The target is an alpha/beta hydrolase from Streptomyces, or possibly one domain of it: MFRTRWASRDVTLVAHSNAGLFVPVIRRGLDHPVAGSVFVDAALPARSGPTPVAPPELLEFLRPMAVNGKLPRWTDWWDEADVAPMFSDPKTRETVIEEQPTLPLSYYEQHIPVPDGWDDHPCSYLLFGPPYDDFATEARERGWRVADLPGDHLHQIVDPAGTARHLAEWATAA

The starting design is a 71-residue minibinder: SKFAIIFPFPSNITHEDGRVTVKLKKDGKSDIKSLRKLAEALLKKGISIYLGSDSDDDEDTLVIDVDLNKN

Predicted starting complex, target first:
């Protein structure tokens, strides 16, 4: 673990999509206090670990796509009709496509530990839309702050001002 | 307030041999262009931000390195 250049004390972790599953281990790896966690259209860590990265149905969907153990970019998993509406313009879409990593199938076969006490700070959930509404329901059941900002899965790229407004409201509420 | 932004397709998360690494840079020095407008919007609201990067030897870089095989 490396911490040579971190000048500040407290941080809020803001995780989108699949990155939500890693918040507990990321908090464990930080050598600084974490002021809160915000989940943006994100999957949630299990109440007690470990958390599978992918449910069985998703793994069955992904396996035939793998070539030499590598998956295509996320936007290539879906049909054009599912991807095109997520973007307001072709330049933004092109930038997102260029920045996507290629991940191995083994990434989705992992189970992520959930260290005790990872959520001993305020947690919040910002929902864009299905299918992540199930995770927002779980967040409400855990007693977290939950807000809706209707959009597609990459809404933080399409409506950065709206996304920032919601995130900032939670930063000042803390 | 400071945000460490761990965002999508985990572009600032890498995985190899059961290890997960997150690399973040200060003040929009990140090379993730698709999140630049979000970073600017947060900065306008007075929120310091850290976004993903490929570099780990910059004075403003935080590296979080987690071994998924350890408890």
């Amino acid at each position: 673990m490396f911490r040579t250049r971190w000048a500040s004390r407290d941080v809020t972790l803001v995780a989108h999509s699949n990155a939500g599953l890693f918040v507990p281990v990321i908090r464990r790896g930080l050598d600084h206090p974490v002021a809160g966690s915000v989940f943006v259209d994100a999957a949630l860590p299990a109440r007690s670990g470990p958390t599978p990265v992918a449910p069985p149905e998703l793994l069955e969907f992904l396996r035939p796509m793998a070539v030499n153990g590598k998956l295509p970019r996320w936007t290539d998993w879906w049909d054009e009709a599912d991807v095109a509406p997520m973007f307001s313009d072709p330049k933004t879409r092109e930038t997102v496509i260029e920045e996507q990593p290629t991940l191995p199938l083994s990434y989705y076969e992992q189970h992520i530990p959930v260290p005790d006490g990872w959520d001993d700070h305020p947690c919040s959930y910002l929902l864009f839309g299905p299918p992540y509404d199930d995770f927002a329901t779980e967040a409400r059941e855990r007693g977290w702050r939950v807000a809706d900002l209707p959009g597609d899965h990459l809404h933080q790229i399409v409506d950065p001002a709206g996304t920032a407004r919601h995130l900032a409201e939670w930063a000042t509420a803390a | 307030s400071k945000f460490a932004i761990i965002f999508p397709f985990p572009s600032n998360i890498t995985h190899e041999d059961g290890r997960v690494t997150v690399k973040l840079k200060k003040d929009g020095k990140s090379d993730i262009k698709s999140l630049r407008k979000l970073a600017e919007a947060l900065l306008k609201k007075g929120i310091s931000i850290y976004l993903g990067s490929d570099s780990d030897d910059d004075e403003d870089t935080l590296v979080i390195d987690v071994d998924l095989n350890k408890n």

The site centres on the target strand running from Asp10 to His16, which pairs with the binder's first strand. On one side, the binder's helix lies against target residues Pro160 to Ala168. On the other, its remaining strands cover target Trp6, Phe22 and Ile26. All structures and effects described here come from prediction, not measurement, and real binding may differ.

The first variant is Phe3Pro+Phe9Leu+Ala41Gln. Binder Phe3 rests on target Thr12, Val14, Leu167 and Ala171, binder Phe9 on target Trp74, Gln100 and Leu154, and binder Ala41 grazes the target helix. If these edits are made, the binder is predicted to bind far worse, with no reliable placement. Proline lacks a backbone NH and may disrupt the pairing strand, though any of the edits could contribute.

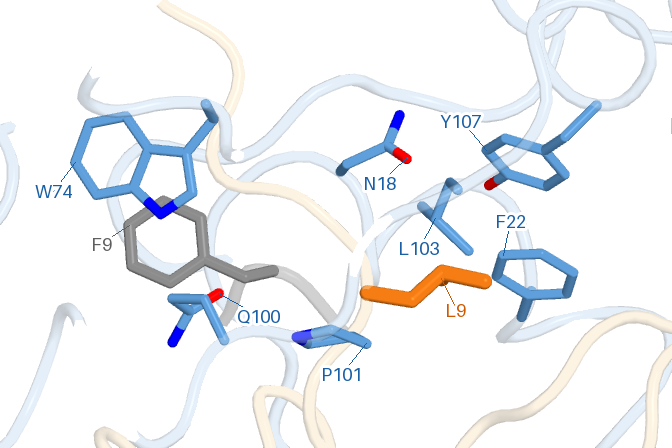
Phe9Leu near target Trp74, Gln100 and Leu103, with the old side chain gray, the new one orange and target residues blue. In every panel, a dashed line is a polar contact in that particular model; the description keeps to bonds found in a majority of the models.

Lys33Ser+Leu38Asn+Glu59Asp alters a binder lysine whose backbone hydrogen-bonds to target Glu99, a leucine lying on target Gln156, Pro160, Thr163 and Ala164, and a glutamate skimming target Arg5. Set against the parent sequence, still the starting design, its predicted binding is far inferior. No dependable pose emerges, perhaps because polar asparagine suits the leucine's largely nonpolar patch poorly.

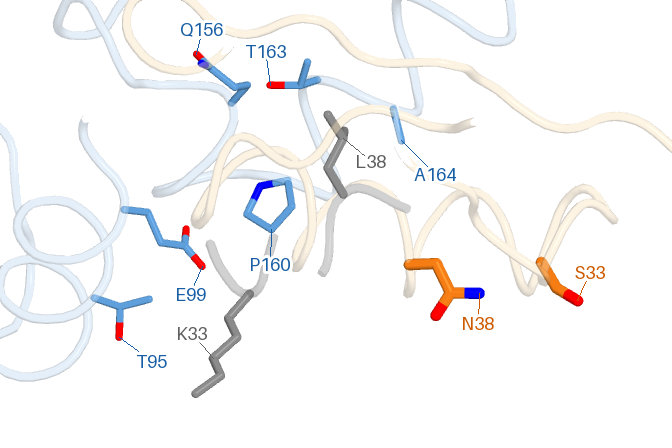
Leu38Asn and Lys33Ser overlaid on the parent pose, near target Glu99, Pro160 and Thr163.

Phe3Tyr+Ala4Glu+Phe9Gln changes both phenylalanines again, along with binder Ala4, whose backbone pairs with target Thr12 and Val14. Modelling suggests much poorer binding. The placement is too uncertain to read contacts from, although losing the ring at binder position 9 is one candidate cause.

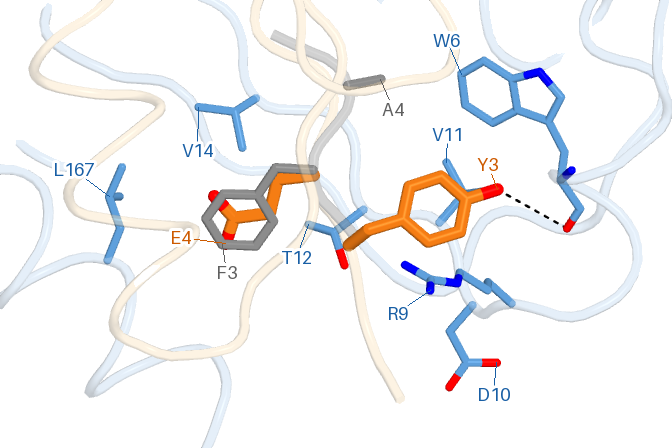
Phe3Tyr and Ala4Glu near target Arg9, Thr12 and Val14.

Ala4Gly+Phe9Arg+Ile13Glu revisits binder positions 4 and 9 and replaces an isoleucine touching target Ala19. In this variant, predicted recognition is far poorer than in the parent sequence, and the pose is again unresolved. Glycine may loosen the strand, while the other edits put charges where hydrophobic groups sat.

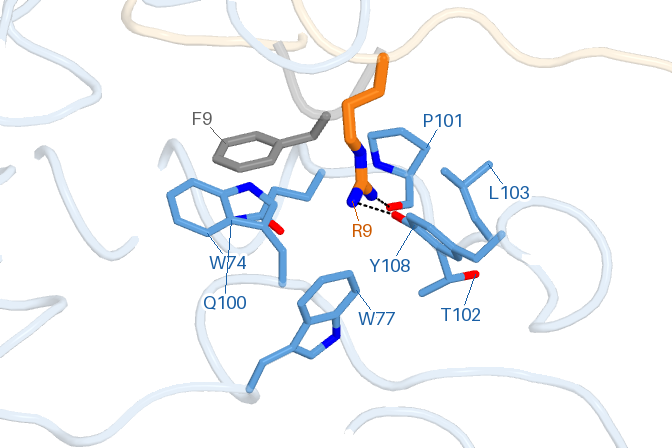
Phe9Arg near target Trp74, Trp77 and Gln100.

Thr61Glu changes a binder residue that only brushes target Arg5. If it is made, the binder is expected to bind about equally well, and it is not kept. The glutamate remains peripheral. The pose shifts, however: binder Lys2 trades its backbone bond to target Thr12 for a salt bridge with target Asp10, suggesting that the strand's position is loosely defined.

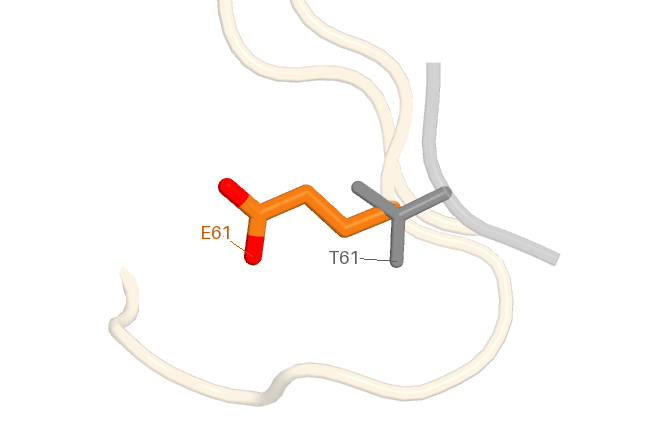
Thr61Glu, with no target residue close enough to draw.

His15Leu replaces a binder histidine lying against target Tyr107 and Gln110. Compared with the parent sequence, its computed binding is superior. Leucine keeps those partners and adds target Phe22 and Ile112, so a nonpolar side chain probably fits this hydrophobic cluster better than an imidazole. The first strand also rearranges, with binder Phe7 now pairing with target Val14. This variant becomes the parent sequence.

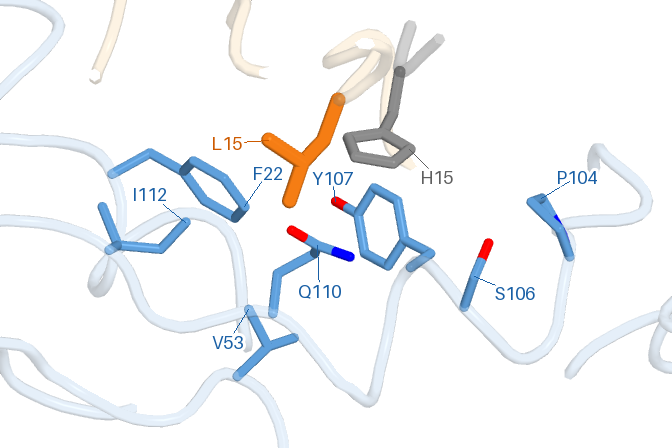
His15Leu among target Phe22, Tyr107, Gln110 and Ile112.

Phe3Tyr+Lys33Tyr+Leu38Trp enlarges three binder residues. Phe3 now lies on target Trp6, Arg9 and Val11, while Lys33 and Leu38 retain their original partners. The prediction suggests poorer binding. Binder Tyr3 hydrogen-bonds to the backbone of target Arg5, binder Tyr33 reaches target Thr95, and binder Trp38 extends to target Val14, Val40 and Leu167 but leaves Pro160 and Ala164. The new contacts do not explain the decline, though tryptophan may be too bulky between the helices.

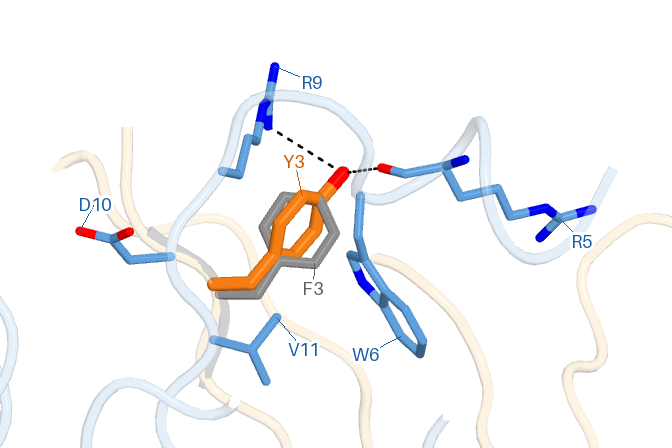
Phe3Tyr beside target Arg5, Trp6 and Arg9.

Leu15Met+Lys37Ile changes the binder leucine in the target's Phe22 cluster and a lysine resting on target Pro160. Here, modelled recognition roughly equals that of the parent sequence, which is retained. Both replacements keep the same partners, suggesting that hydrocarbon contact matters more at these sites than exact shape.

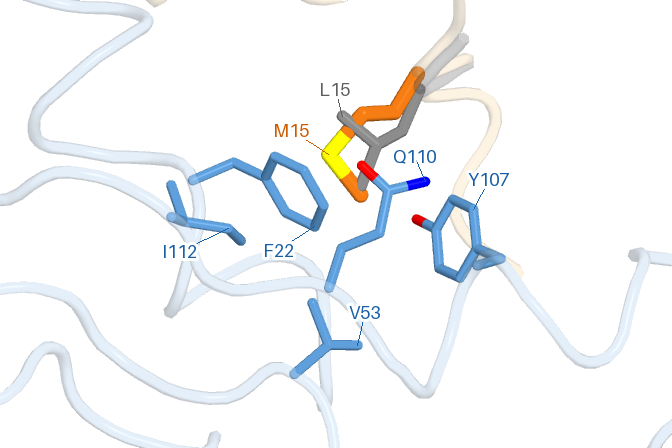
Leu15Met among target Phe22, Tyr107 and Ile112.

Ile6Asp+Ile47Met+Glu59Gln replaces binder isoleucines on target Val14 and Ala168, plus the glutamate at the fringe of target Arg5. With these edits, the binder is predicted to bind far worse and has no trustworthy pose. Aspartate is the likeliest cause, since it favors strands poorly and is costly to bury.

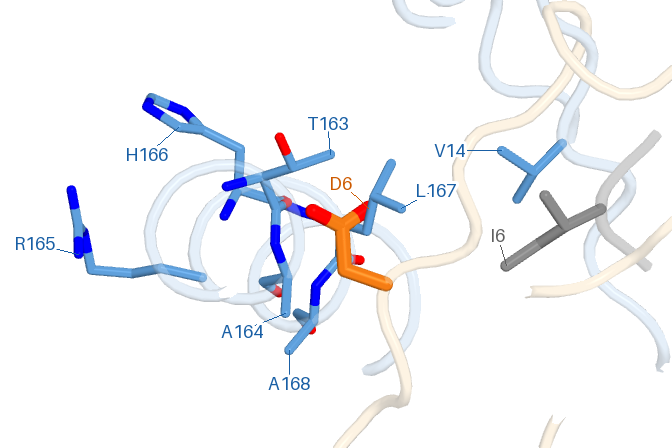
Ile6Asp overlaid on the parent pose, near target Val14 and Leu167.

Phe3His+Ala4Glu+Asp56Val alters the binder phenylalanine on target Trp6, Arg9 and Val11, an alanine now barely reaching target Thr12 and Val14, and an aspartate with no stable contact. Set against the parent sequence, its predicted binding is superior. Binder His3 lies on target Asp10 and Thr172 and hydrogen-bonds to the backbone of target Ala171. Binder Glu4 forms a salt bridge with target Arg9 and takes over backbone pairing with target Asp10 and Thr12, while binder Val56 makes no lasting contact. The strand has changed register, which may underlie the gain, but no single edit can be credited. All three enter the parent sequence.

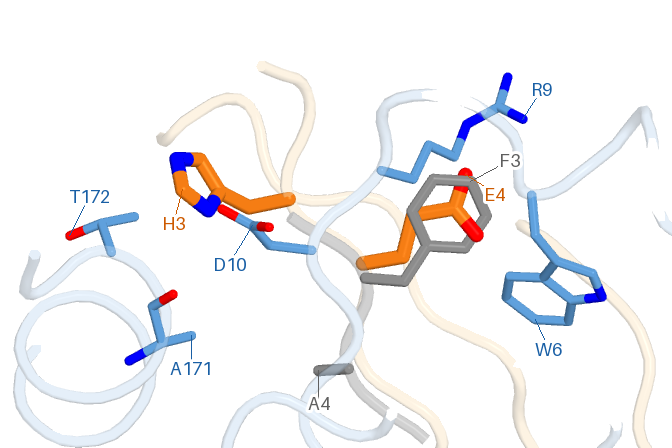
Phe3His and Ala4Glu near target Arg9, Asp10 and Ala171, with the old binder overlaid on the new pose.

Next is Ile6Leu+Leu42Thr+Lys70Glu. Binder Ile6 now pairs with target Thr12 and Val14 and nestles among target Trp6, Val11, Leu13 and Leu30. Binder Leu42 covers target Ala164 and Leu167, and binder Lys70 grazes target Arg28. Modelling points to much poorer binding, without a credible pose. Leucine lacks isoleucine's strand-favoring beta branch and threonine offers less hydrophobic surface, so either could be responsible.

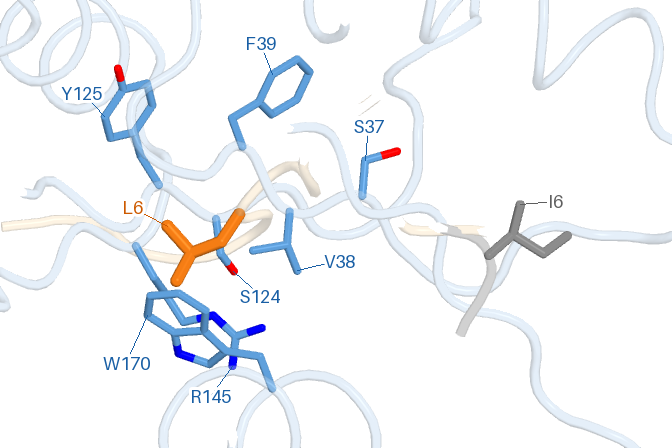
Ile6Leu overlaid on the parent pose, with target Val38, Phe39 and Trp170.

Lys2Glu reverses a binder charge lying against the similarly charged target Arg9. In this variant, expected recognition is about equal to that of the parent sequence, so lysine stays. Glutamate keeps the contact with target Arg9 and the backbone bond to target Asp10 but forms no salt bridge. Charge probably matters little at this end of the chain.

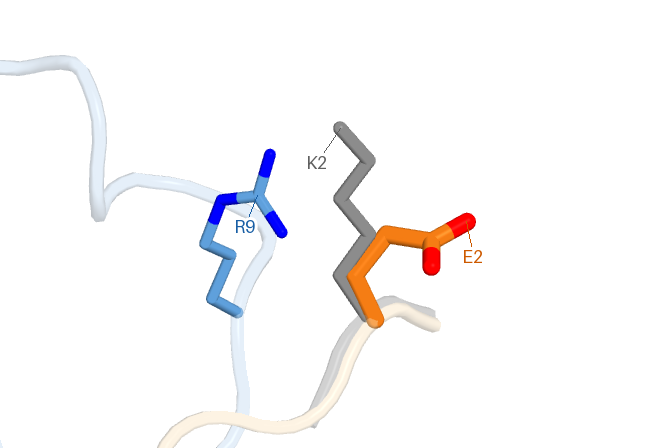
Lys2Glu beside target Arg9.

Ser11Ala+Val20Ala+Leu62Phe changes binder residues touching, respectively, target Pro101, target Phe22 and Val25, and target Trp6. If these edits are made, predicted binding is far worse, and the binder cannot be placed with confidence. Shrinking the valine may leave a gap, and enlarging the leucine may crowd the tryptophan.

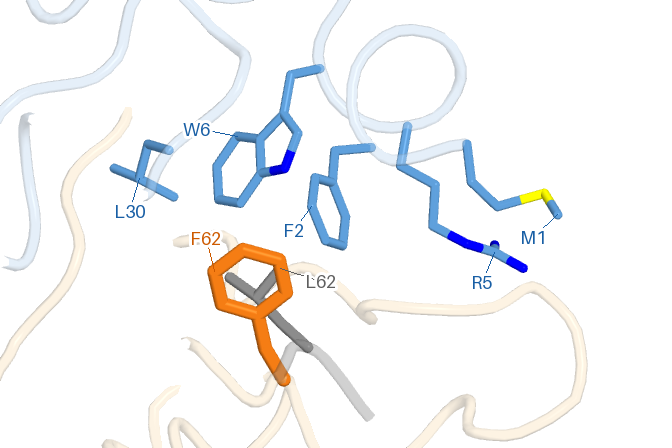
Leu62Phe near target Phe2, Trp6 and Leu30.

In Phe9Tyr+Leu38Ile+Lys45Phe, the outgoing binder phenylalanine now touches target His16 and Gln156. The leucine sits on target Pro160, Thr163 and Ala164, and the lysine on target Ala164, Arg165 and Ala168. Computed binding is practically indistinguishable from that of the parent sequence, which stands. Binder Tyr9 only skims the target, Ile38 loses target Ala164, and Phe45 keeps the lysine's partners. The helix face appears to accept some hydrophobic substitution.

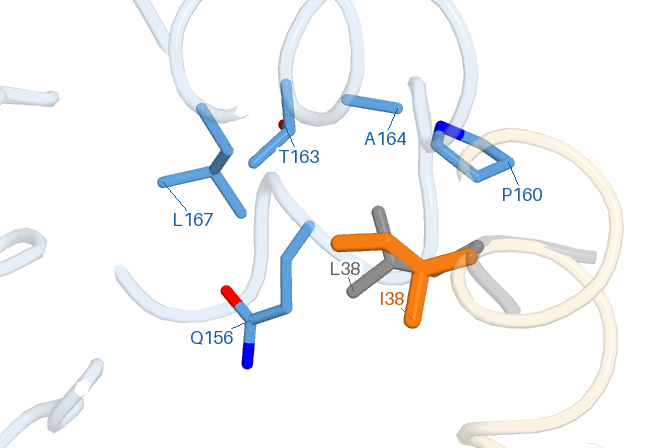
Leu38Ile near target Pro160, Thr163 and Ala164.

Glu4Thr+Phe9Trp+Ile47Thr replaces the binder glutamate paired with target Arg9, the same phenylalanine, and an isoleucine on target Ala168 and Thr172. The prediction suggests essentially unchanged binding, and the edits are dropped. Binder Thr4 loses the salt bridge but keeps the backbone bonds, Trp9 retains the phenylalanine's partners, and Thr47 makes only faint contact. The salt bridge thus seems dispensable, although new packing of binder Ile5 on target Leu167 may compensate.

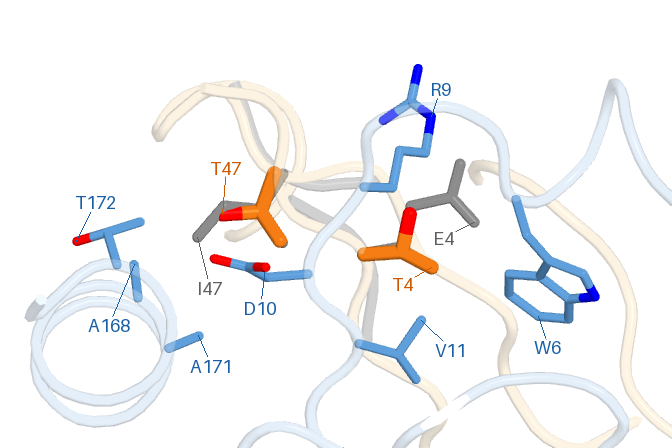
Glu4Thr and Ile47Thr near target Arg9, Ala168 and Thr172.

His3Leu+Ile47Val+Leu68Met alters the binder histidine bonded to target Ala171, that same isoleucine, and a leucine on target Val25 and Pro113. Here, predicted recognition is poorer than in the parent sequence. Binder Leu3 still touches target Ala171 but its side chain cannot hydrogen-bond. Binder Val47 loses target Thr172, and binder Met68 exchanges target Val25 for Ile112. The missing hydrogen bond is a plausible cause, but it is not isolated.

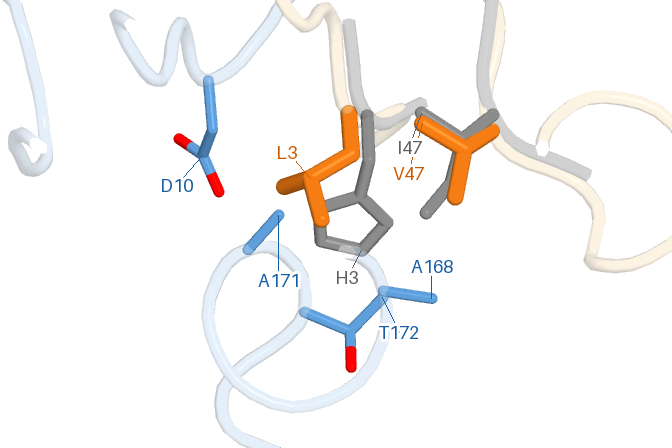
His3Leu and Ile47Val near target Asp10, Ala171 and Thr172.

Pro8Leu+Thr61Ser changes a binder proline resting on target Leu13 and a threonine with no persistent contact. With these edits, the binder is expected to bind better. Binder Leu8 forms backbone hydrogen bonds with target Val14 and His16 and fits against target Ala15 and Ile26, while binder Ser61 stays clear of the target. Replacing proline supplies a backbone NH and extends the strand pairing, the likely source of the gain. Both edits are kept.

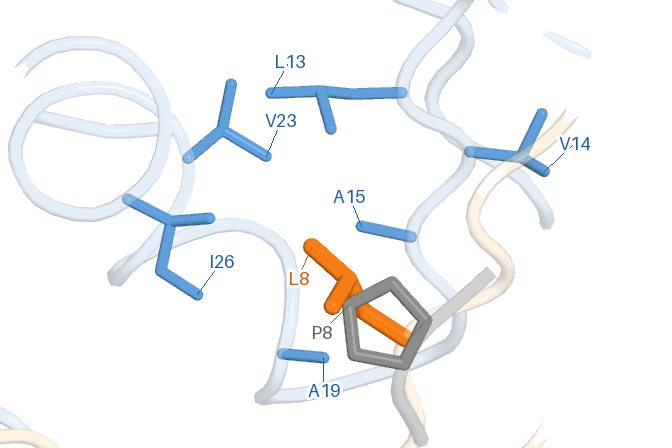
Pro8Leu among target Val14, Ala15 and Ile26.

The best design is therefore His15Leu+Phe3His+Ala4Glu+Asp56Val+Pro8Leu+Thr61Ser. It has a confidently modelled interface and is predicted to bind far better than the starting design. Its sequence is: SKHEIIFLFPSNITLEDGRVTVKLKKDGKSDIKSLRKLAEALLKKGISIYLGSDSVDDEDSLVIDVDLNKN

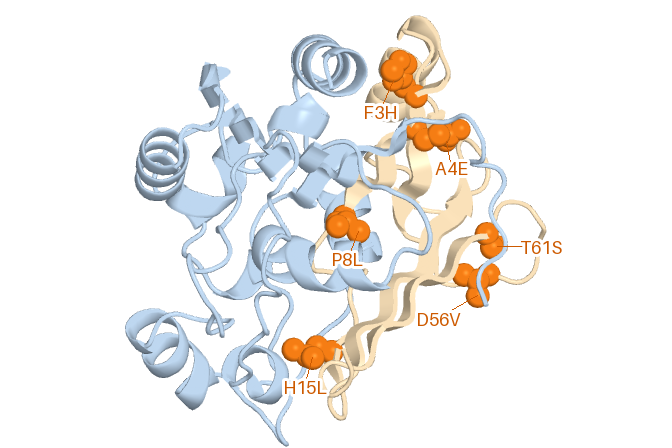
The whole final complex, with the target pale blue, the binder pale orange and side chains that differ from the start as orange spheres.

The predictions favor a binder that pairs continuously with the target strand from Asp10 to His16, through the backbones of binder positions 2, 4, 6 and 8. Charge seems secondary at positions 2 and 4, whereas isoleucine at 6 and leucine at 8 supply hydrophobic packing. Histidine suits position 3, where it can hydrogen-bond to target Ala171. Binder position 15 favors leucine or methionine against target Phe22, Tyr107 and Ile112. Medium-sized aliphatic residues at binder positions 38 and 42 cover the target helix, and Val20 and Leu62 cover target Phe22 and Trp6.

The predictions argue against proline in the pairing strand. More tentatively, because the edits came in groups, they disfavor a nonaromatic residue at binder position 9 in the starting pose, polar residues at 6, 13, 38 or 42, and extra bulk at 38 or 62.